A binder for this site on head completion nuclease has a mixed surface to match: hydrophobic side chains on strands and a helix, bordered by loops and polar groups. Covering the former pushes water away usefully, while covering the latter costs energy unless their hydrogen bonds to water are replaced.

Target sequence: MSKYAQGKFQLQNPQKYVGNKTPTYRSSWEYVFMQFCDNNPNILQWASEAVHINYKNPLTGKNTIYVPDFLLTYQDAHGKPHAEVVEVKPKKETTLEGAKNVRDQAAAILNMAKWEAARIWCKAHGMTFRIVTEDMIFHQGRK

Starting nanobody sequence: EVQLVESGGGLVQAGGSLRLSCVASGINFSRALLAWYRQPPGNERDWVATIWGRFPFYADSVKGRFTVSRDNAKNTLYLQMNSLEPEDTATYYCWDLLNDIWGQGTLVTVSS

All structures and binding effects described here come from a structure prediction model, and none has been measured in a laboratory. Numbering runs sequentially along each chain rather than following an antibody scheme. Each round alters the current lead, the best nanobody so far, and residues belong to the binder unless marked as the target's.

## Round 1

Q: Thr50 in CDR2 makes no lasting contact with the target. Would the Thr50Arg variant be predicted to bind more weakly than the starting design, or more strongly?

A: More strongly, most likely. Arg50 hydrogen-bonds to the backbone of target Gly126, just past a helix, so its long side chain apparently carries a donor to a carbonyl that threonine cannot reach. This variant becomes the current lead.

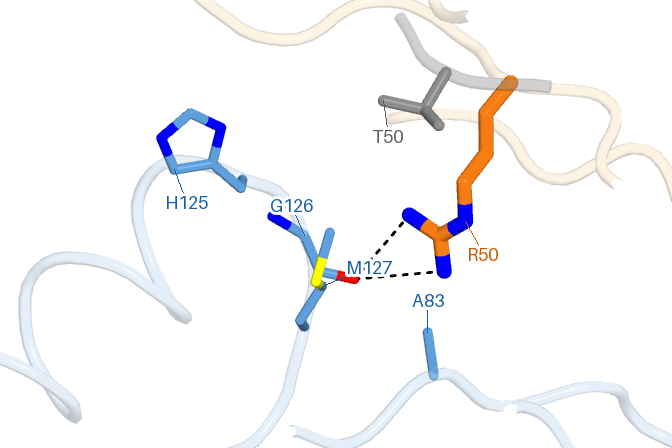
Thr50Arg, with the old side chain gray, the new one orange, and target Ala83, His125, Gly126 and Met127 blue. Throughout, dashed lines are the polar contacts of just the one model drawn; the discussion ignores those that don't recur across predictions.

## Round 2

Q: Phe29 in CDR1 has no steady target partner, while the backbone of Leu98 in CDR3 hydrogen-bonds to target Asn20. Does pairing Phe29Val with Leu98Met help or hurt predicted binding?

A: It hurts. Val29 also lacks a partner, and Met98 lies against target Gly19, Asn20 and Ala50 without the hydrogen bond. A new bond from the Gly53 backbone to target Gln45 does not rescue the pair. Neither substitution can be blamed individually here, and both are dropped.

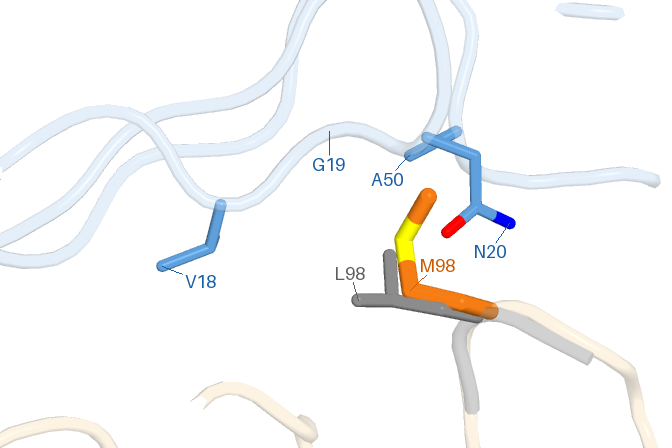
Leu98Met beside target Val18, Gly19, Asn20 and Ala50.

## Round 3

Q: Leu98Met now comes alone, replacing the residue bonded to target Asn20. Is it predicted to be affinity-enhancing, affinity-reducing or neutral?

A: Affinity-reducing. Methionine touches target Gly19, Asn20, Ala47 and Ala50, but the backbone hydrogen bond again disappears. Fitting this flexible side chain may shift the loop at a cost that extra contact cannot repay. Leu98 stays.

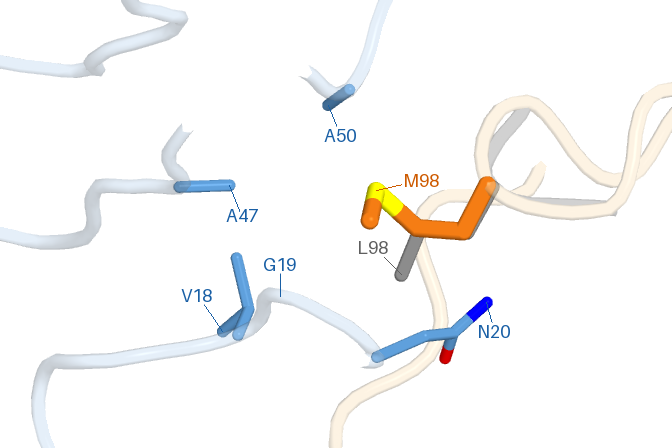
Leu98Met with target Val18, Gly19, Asn20, Ala47 and Ala50.

## Round 4

Q: Leu33 in CDR1 rests on target Val18, and Phe57 in CDR2 grazes target Lys80, Pro81 and Gly126. With Leu33Asn and Phe57Leu, is modelled binding tightened or loosened?

A: Greatly loosened, by the look of it. Asn33 only brushes target Val18 and Gln45, and Leu57 scarcely reaches target Pro81. Lost hydrophobic cover is a plausible cause, although each substitution's share is unknown. Neither is kept.

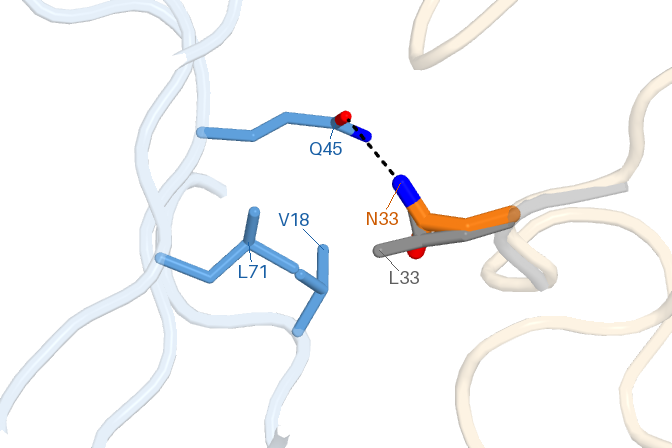
Leu33Asn near target Val18, Gln45 and Leu71.

## Round 5

Q: Phe55 in CDR2 sits against target Leu44, Gln75 and Pro81. Would the Phe55Thr variant be expected to bind more weakly than the current lead, or more strongly?

A: Probably neither; the two are roughly equal. Threonine retains only the contact with target Pro81, which suggests that the ring's other contacts add little. The current lead keeps Phe55.

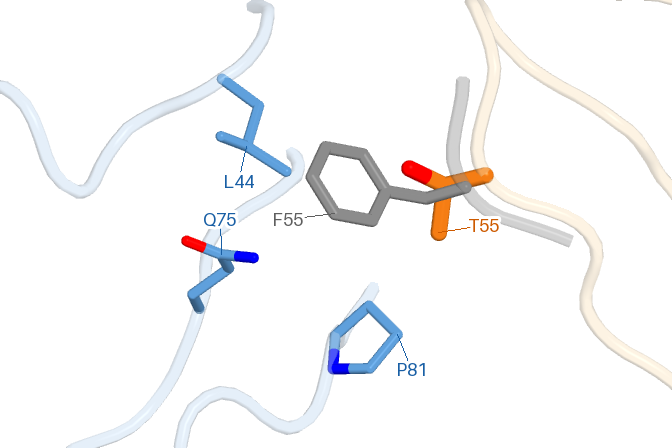
Phe55Thr alongside target Leu44, Gln75 and Pro81.

## Round 6

Q: Arg31 in CDR1 skims target Pro14, Gln15, Tyr17 and Val18. In the model, does Arg31Tyr help or hurt?

A: It hurts badly, even though Tyr31 settles against target Val18. This target loop may suit a flexible, charged hydrogen-bond donor better than a rigid ring: in the starting design, Arg31 bonds to the backbone of target Tyr17. Arginine remains.

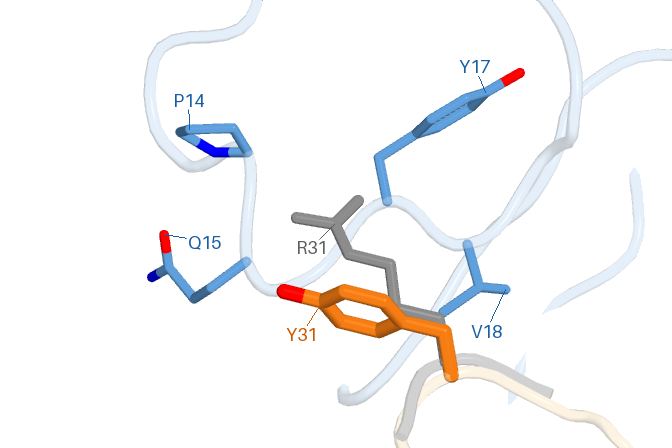
Arg31Tyr near target Pro14, Gln15, Tyr17 and Val18.

## Round 7

Q: In CDR3, Leu98 bonds through its backbone to target Asn20, which Asn99 lightly touches. Is Leu98His with Asn99Tyr predicted to enhance affinity, reduce it or be neutral?

A: To enhance it. His98 hydrogen-bonds to the backbone of target Val18 and leans on target Asn20, while Tyr99 finds no stable partner. CDR2 also adjusts: the Trp52 backbone bonds to target Gln45, Phe55 trades target Gln75 and Pro81 for Gln45, and Phe57 meets target Thr73. The contacts point toward histidine, but this round cannot separate the two substitutions. Both enter the current lead.

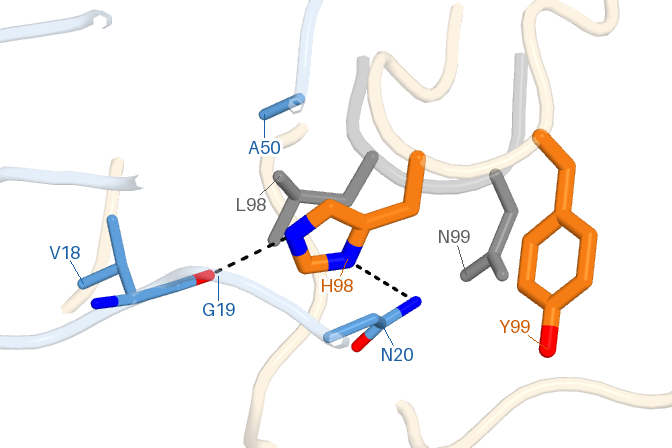
Leu98His and Asn99Tyr with target Val18, Gly19, Asn20 and Ala50.

## Round 8

Q: His98 now engages target Val18 and Asn20. With His98Met, is computed binding tightened or loosened?

A: Sharply loosened, it appears. Met98 contacts target Gly19, Asn20 and Ala50, but its side chain cannot donate a hydrogen bond. Also lost are the bond from Arg31 to the backbone of target Gly19 and the contacts of Trp52 and Phe55 with target Gln45. Histidine may therefore steady a wider network, and it stays.

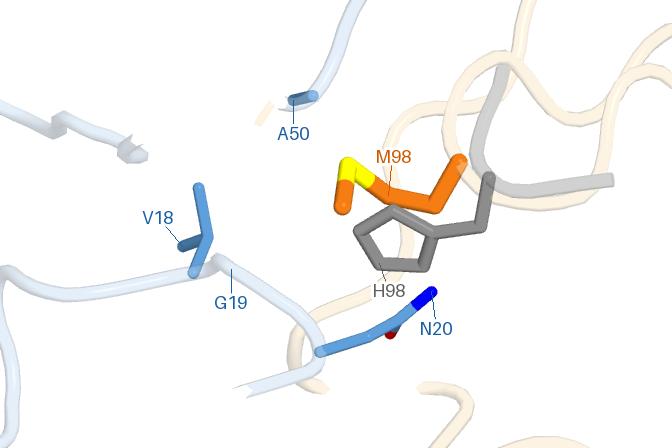
His98Met beside target Val18, Gly19, Asn20 and Ala50.

## Round 9

Q: Pro56 in CDR2 has no regular target contact, and His98 bonds to target Val18. Would Pro56Thr with His98Met give weaker or stronger predicted binding than the current lead?

A: Weaker, most likely. Thr56 just reaches target Pro81, and Met98 repeats its contacts from round 8, with the same losses elsewhere. Those losses seem to outweigh new contacts from Arg31, Trp52 and Phe55 to target Tyr17, Ala83 and Gln75, respectively. The pair is discarded.

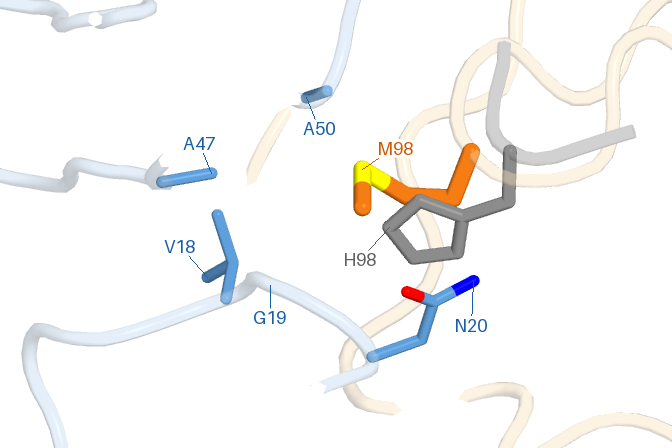
His98Met among target Val18, Gly19, Asn20, Ala47 and Ala50.

## Round 10

Q: Phe29 still makes no persistent contact with the target. Does Phe29Val alone help or hurt predicted binding?

A: It hurts. Valine makes none either, so direct contacts do not explain the result. Arg31 loses its bond to target Gly19 and Phe55 leaves target Gln45, hinting that the larger ring supports the shape of CDR1. Phe29 is retained.

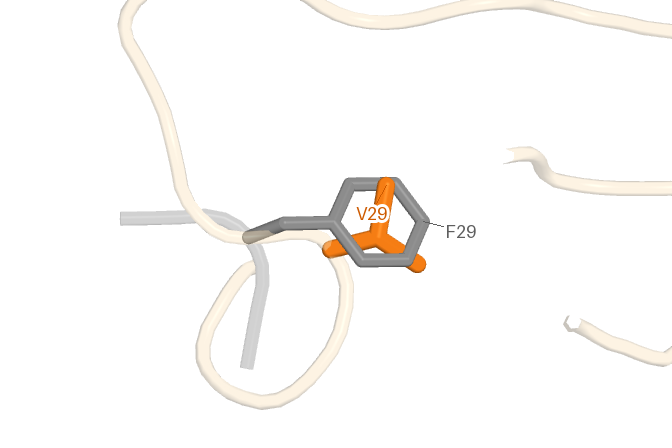
Phe29Val, with no target residue close enough to draw.

## Round 11

Q: Tyr99 has no steady target partner. Should the reversion Tyr99Asn be classed as enhancing, reducing or neutral for predicted affinity?

A: Neutral. Asn99 is equally unengaged, and His98 adds a contact with target Gly19. Since tyrosine can go without evident cost, the gain in round 7 most likely belongs to His98. The current lead is unchanged and still carries Tyr99.

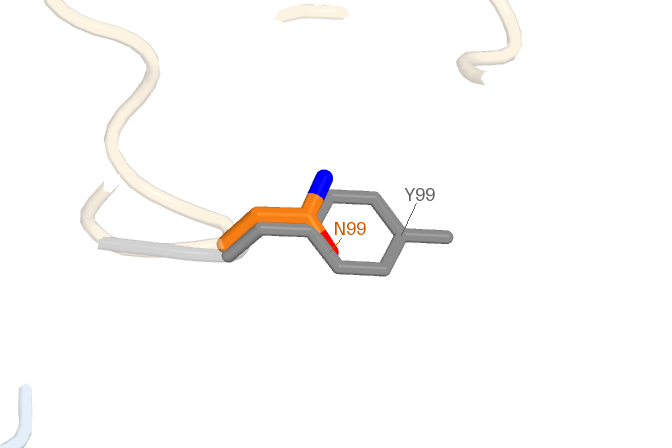
Tyr99Asn, with no target residue within drawing range.

## Round 12

Q: Leu33 rests on target Val18, and His98 bonds to that residue's backbone. With Leu33Val and His98Met, is modelled binding tightened or loosened?

A: Loosened, by the look of it. Val33 hardly reaches target Val18. Met98 touches target Val18, Ala47 and Ala50 and bonds through its backbone to target Asn20. Arg31 switches from target Gly19 to Tyr17, while Trp52 rearranges at target Gln45 and leaves target Met127. A poorer hold around target Val18 could reflect either substitution, and neither is kept.

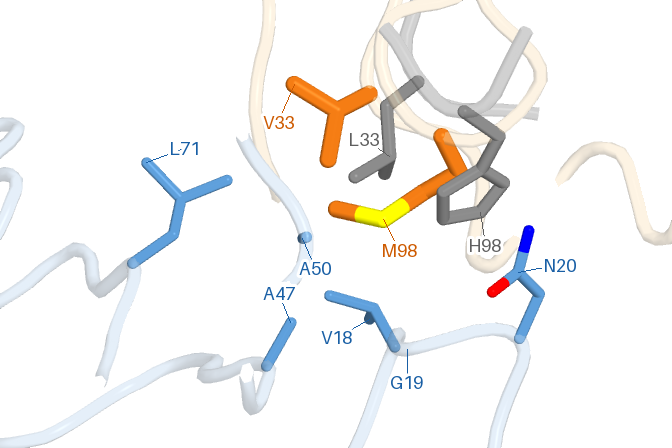
His98Met and Leu33Val with target Val18, Gly19, Asn20, Ala47, Ala50 and Leu71.

## Round 13

Q: Leu97 in CDR3 nestles against target Ala50 and Leu71. Would the Leu97Tyr variant be expected to bind more weakly than the current lead, or more strongly?

A: Far more weakly, most likely. Tyr97 keeps both contacts, adds target Val51, and hydrogen-bonds to the backbone of target Ala50 and Val51. However, Trp95 parts from target Trp121, and Phe55 from target Gln45. The bulkier ring seems to win its contacts at its neighbours' expense, so Leu97 stays.

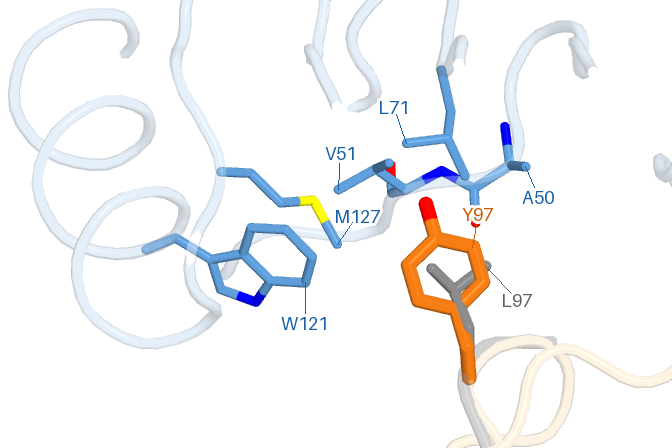
Leu97Tyr among target Ala50, Val51, Leu71, Trp121 and Met127.

## Round 14

Q: Leu33 lies against target Val18. Does Leu33Val by itself help or hurt computed binding?

A: It hurts a great deal. Valine still contacts target Val18, but Phe55 loses target Gln45 and Leu97 loses target Ala50. Leucine's length and shape probably help seat the surrounding loops, and it is kept. Leu33Val and His98Met each fare worse alone than together, so their effects do not simply add.

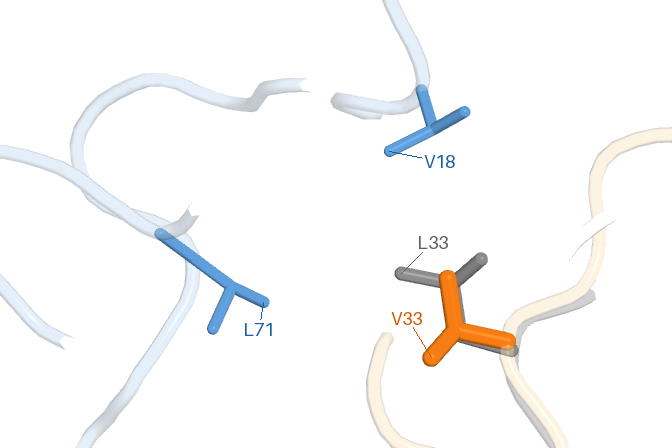
Leu33Val next to target Val18 and Leu71.

## Round 15

Q: Arg50 hydrogen-bonds to the backbone of target His125 and Gly126. With Arg50Leu, is predicted binding tightened or loosened?

A: Much loosened, it seems. Leu50 touches target Met127, while Trp52 leaves target Thr73 and Met127 for Val18, and Leu33 moves from target Val18 to Leu71. Carbonyls at the end of a helix often need outside donors, which leucine cannot supply. That reading agrees with round 1, and Arg50 remains.

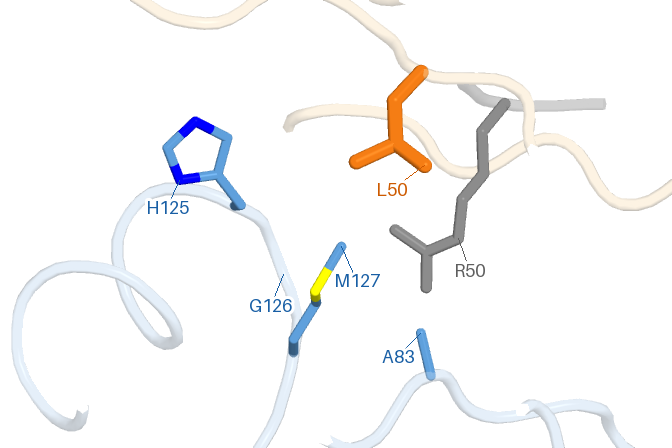
Arg50Leu near target Ala83, His125, Gly126 and Met127.

## Round 16

Q: Phe57 covers target Thr73, Pro81 and His82. Is Phe57Leu predicted to be affinity-enhancing, affinity-reducing or neutral?

A: Affinity-reducing. Leu57 makes only glancing contact with target Lys80, Pro81 and Gly126, although Leu97 picks up target Val51. A broad, flat ring presumably spans these strands better than a smaller, branched side chain. Phe57 stays.

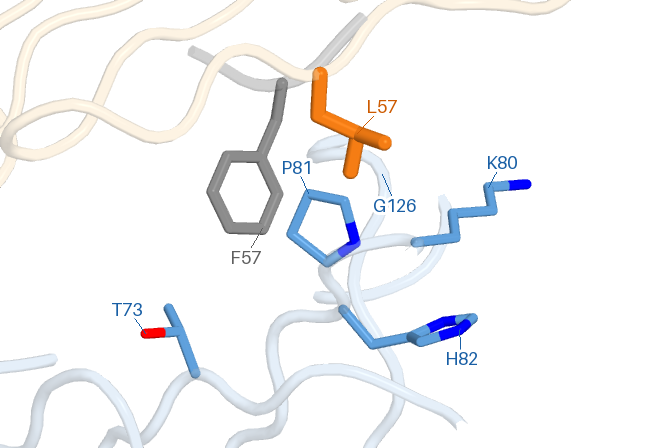
Phe57Leu with target Thr73, Lys80, Pro81, His82 and Gly126.

## Round 17

Q: Pro56 makes no consistent target contact. Would Pro56Thr alone be predicted to bind more weakly than the current lead, or more strongly?

A: More strongly, most likely. Thr56 merely brushes target Pro81, but framework Asp60 gains a salt bridge with target Lys80. Removing proline's backbone constraint may let this region settle differently, and the setback in round 9 now looks attributable to His98Met. Pro56Thr joins the current lead.

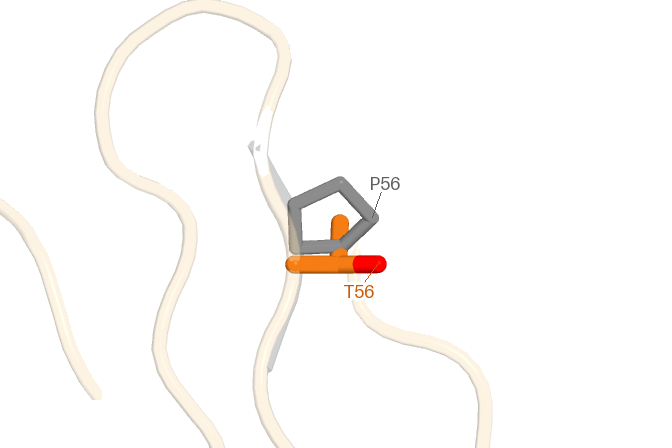
Pro56Thr, with no target residue near enough to show.

## What the predictions favor

The best design overall carries Thr50Arg, Pro56Thr, Leu98His and Asn99Tyr. It is predicted to bind far better than the starting nanobody, and its interface is modelled with confidence.

Final sequence: EVQLVESGGGLVQAGGSLRLSCVASGINFSRALLAWYRQPPGNERDWVARIWGRFTFYADSVKGRFTVSRDNAKNTLYLQMNSLEPEDTATYYCWDLHYDIWGQGTLVTVSS

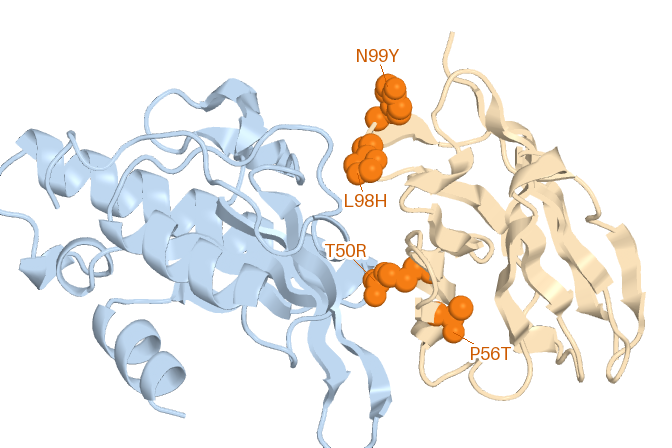
The final complex, with the target pale blue, the binder pale orange, and side chains that differ from the start as orange spheres.

The predictions favor hydrogen bonds to the target's backbone around a hydrophobic centre. Arg50 supplies a long donor for target His125 and Gly126, His98 a compact polar ring for target Val18, and Arg31 a flexible donor for target Gly19.

The hydrophobic contacts appear to depend on size: leucine at 33 against target Val18, leucine at 97 against target Ala50 and Leu71, and an aromatic ring at 57 over target Thr73, Pro81 and His82. Trp52 covers target Leu71, Thr73 and Met127, while Tyr37, Trp47 and Trp95 surround target His125, though none of these four is varied. Phe29 and Thr56 seem to help indirectly, whereas position 55 tolerates threonine in the one setting tried and position 99 accepts asparagine or tyrosine.

The predictions disfavor methionine at 98, leucine at 50, tyrosine at 31 or 97, and smaller side chains at 29, 33 or 57. Above all, they warn against adding local contact at the price of an existing hydrogen bond or a neighbour's fit.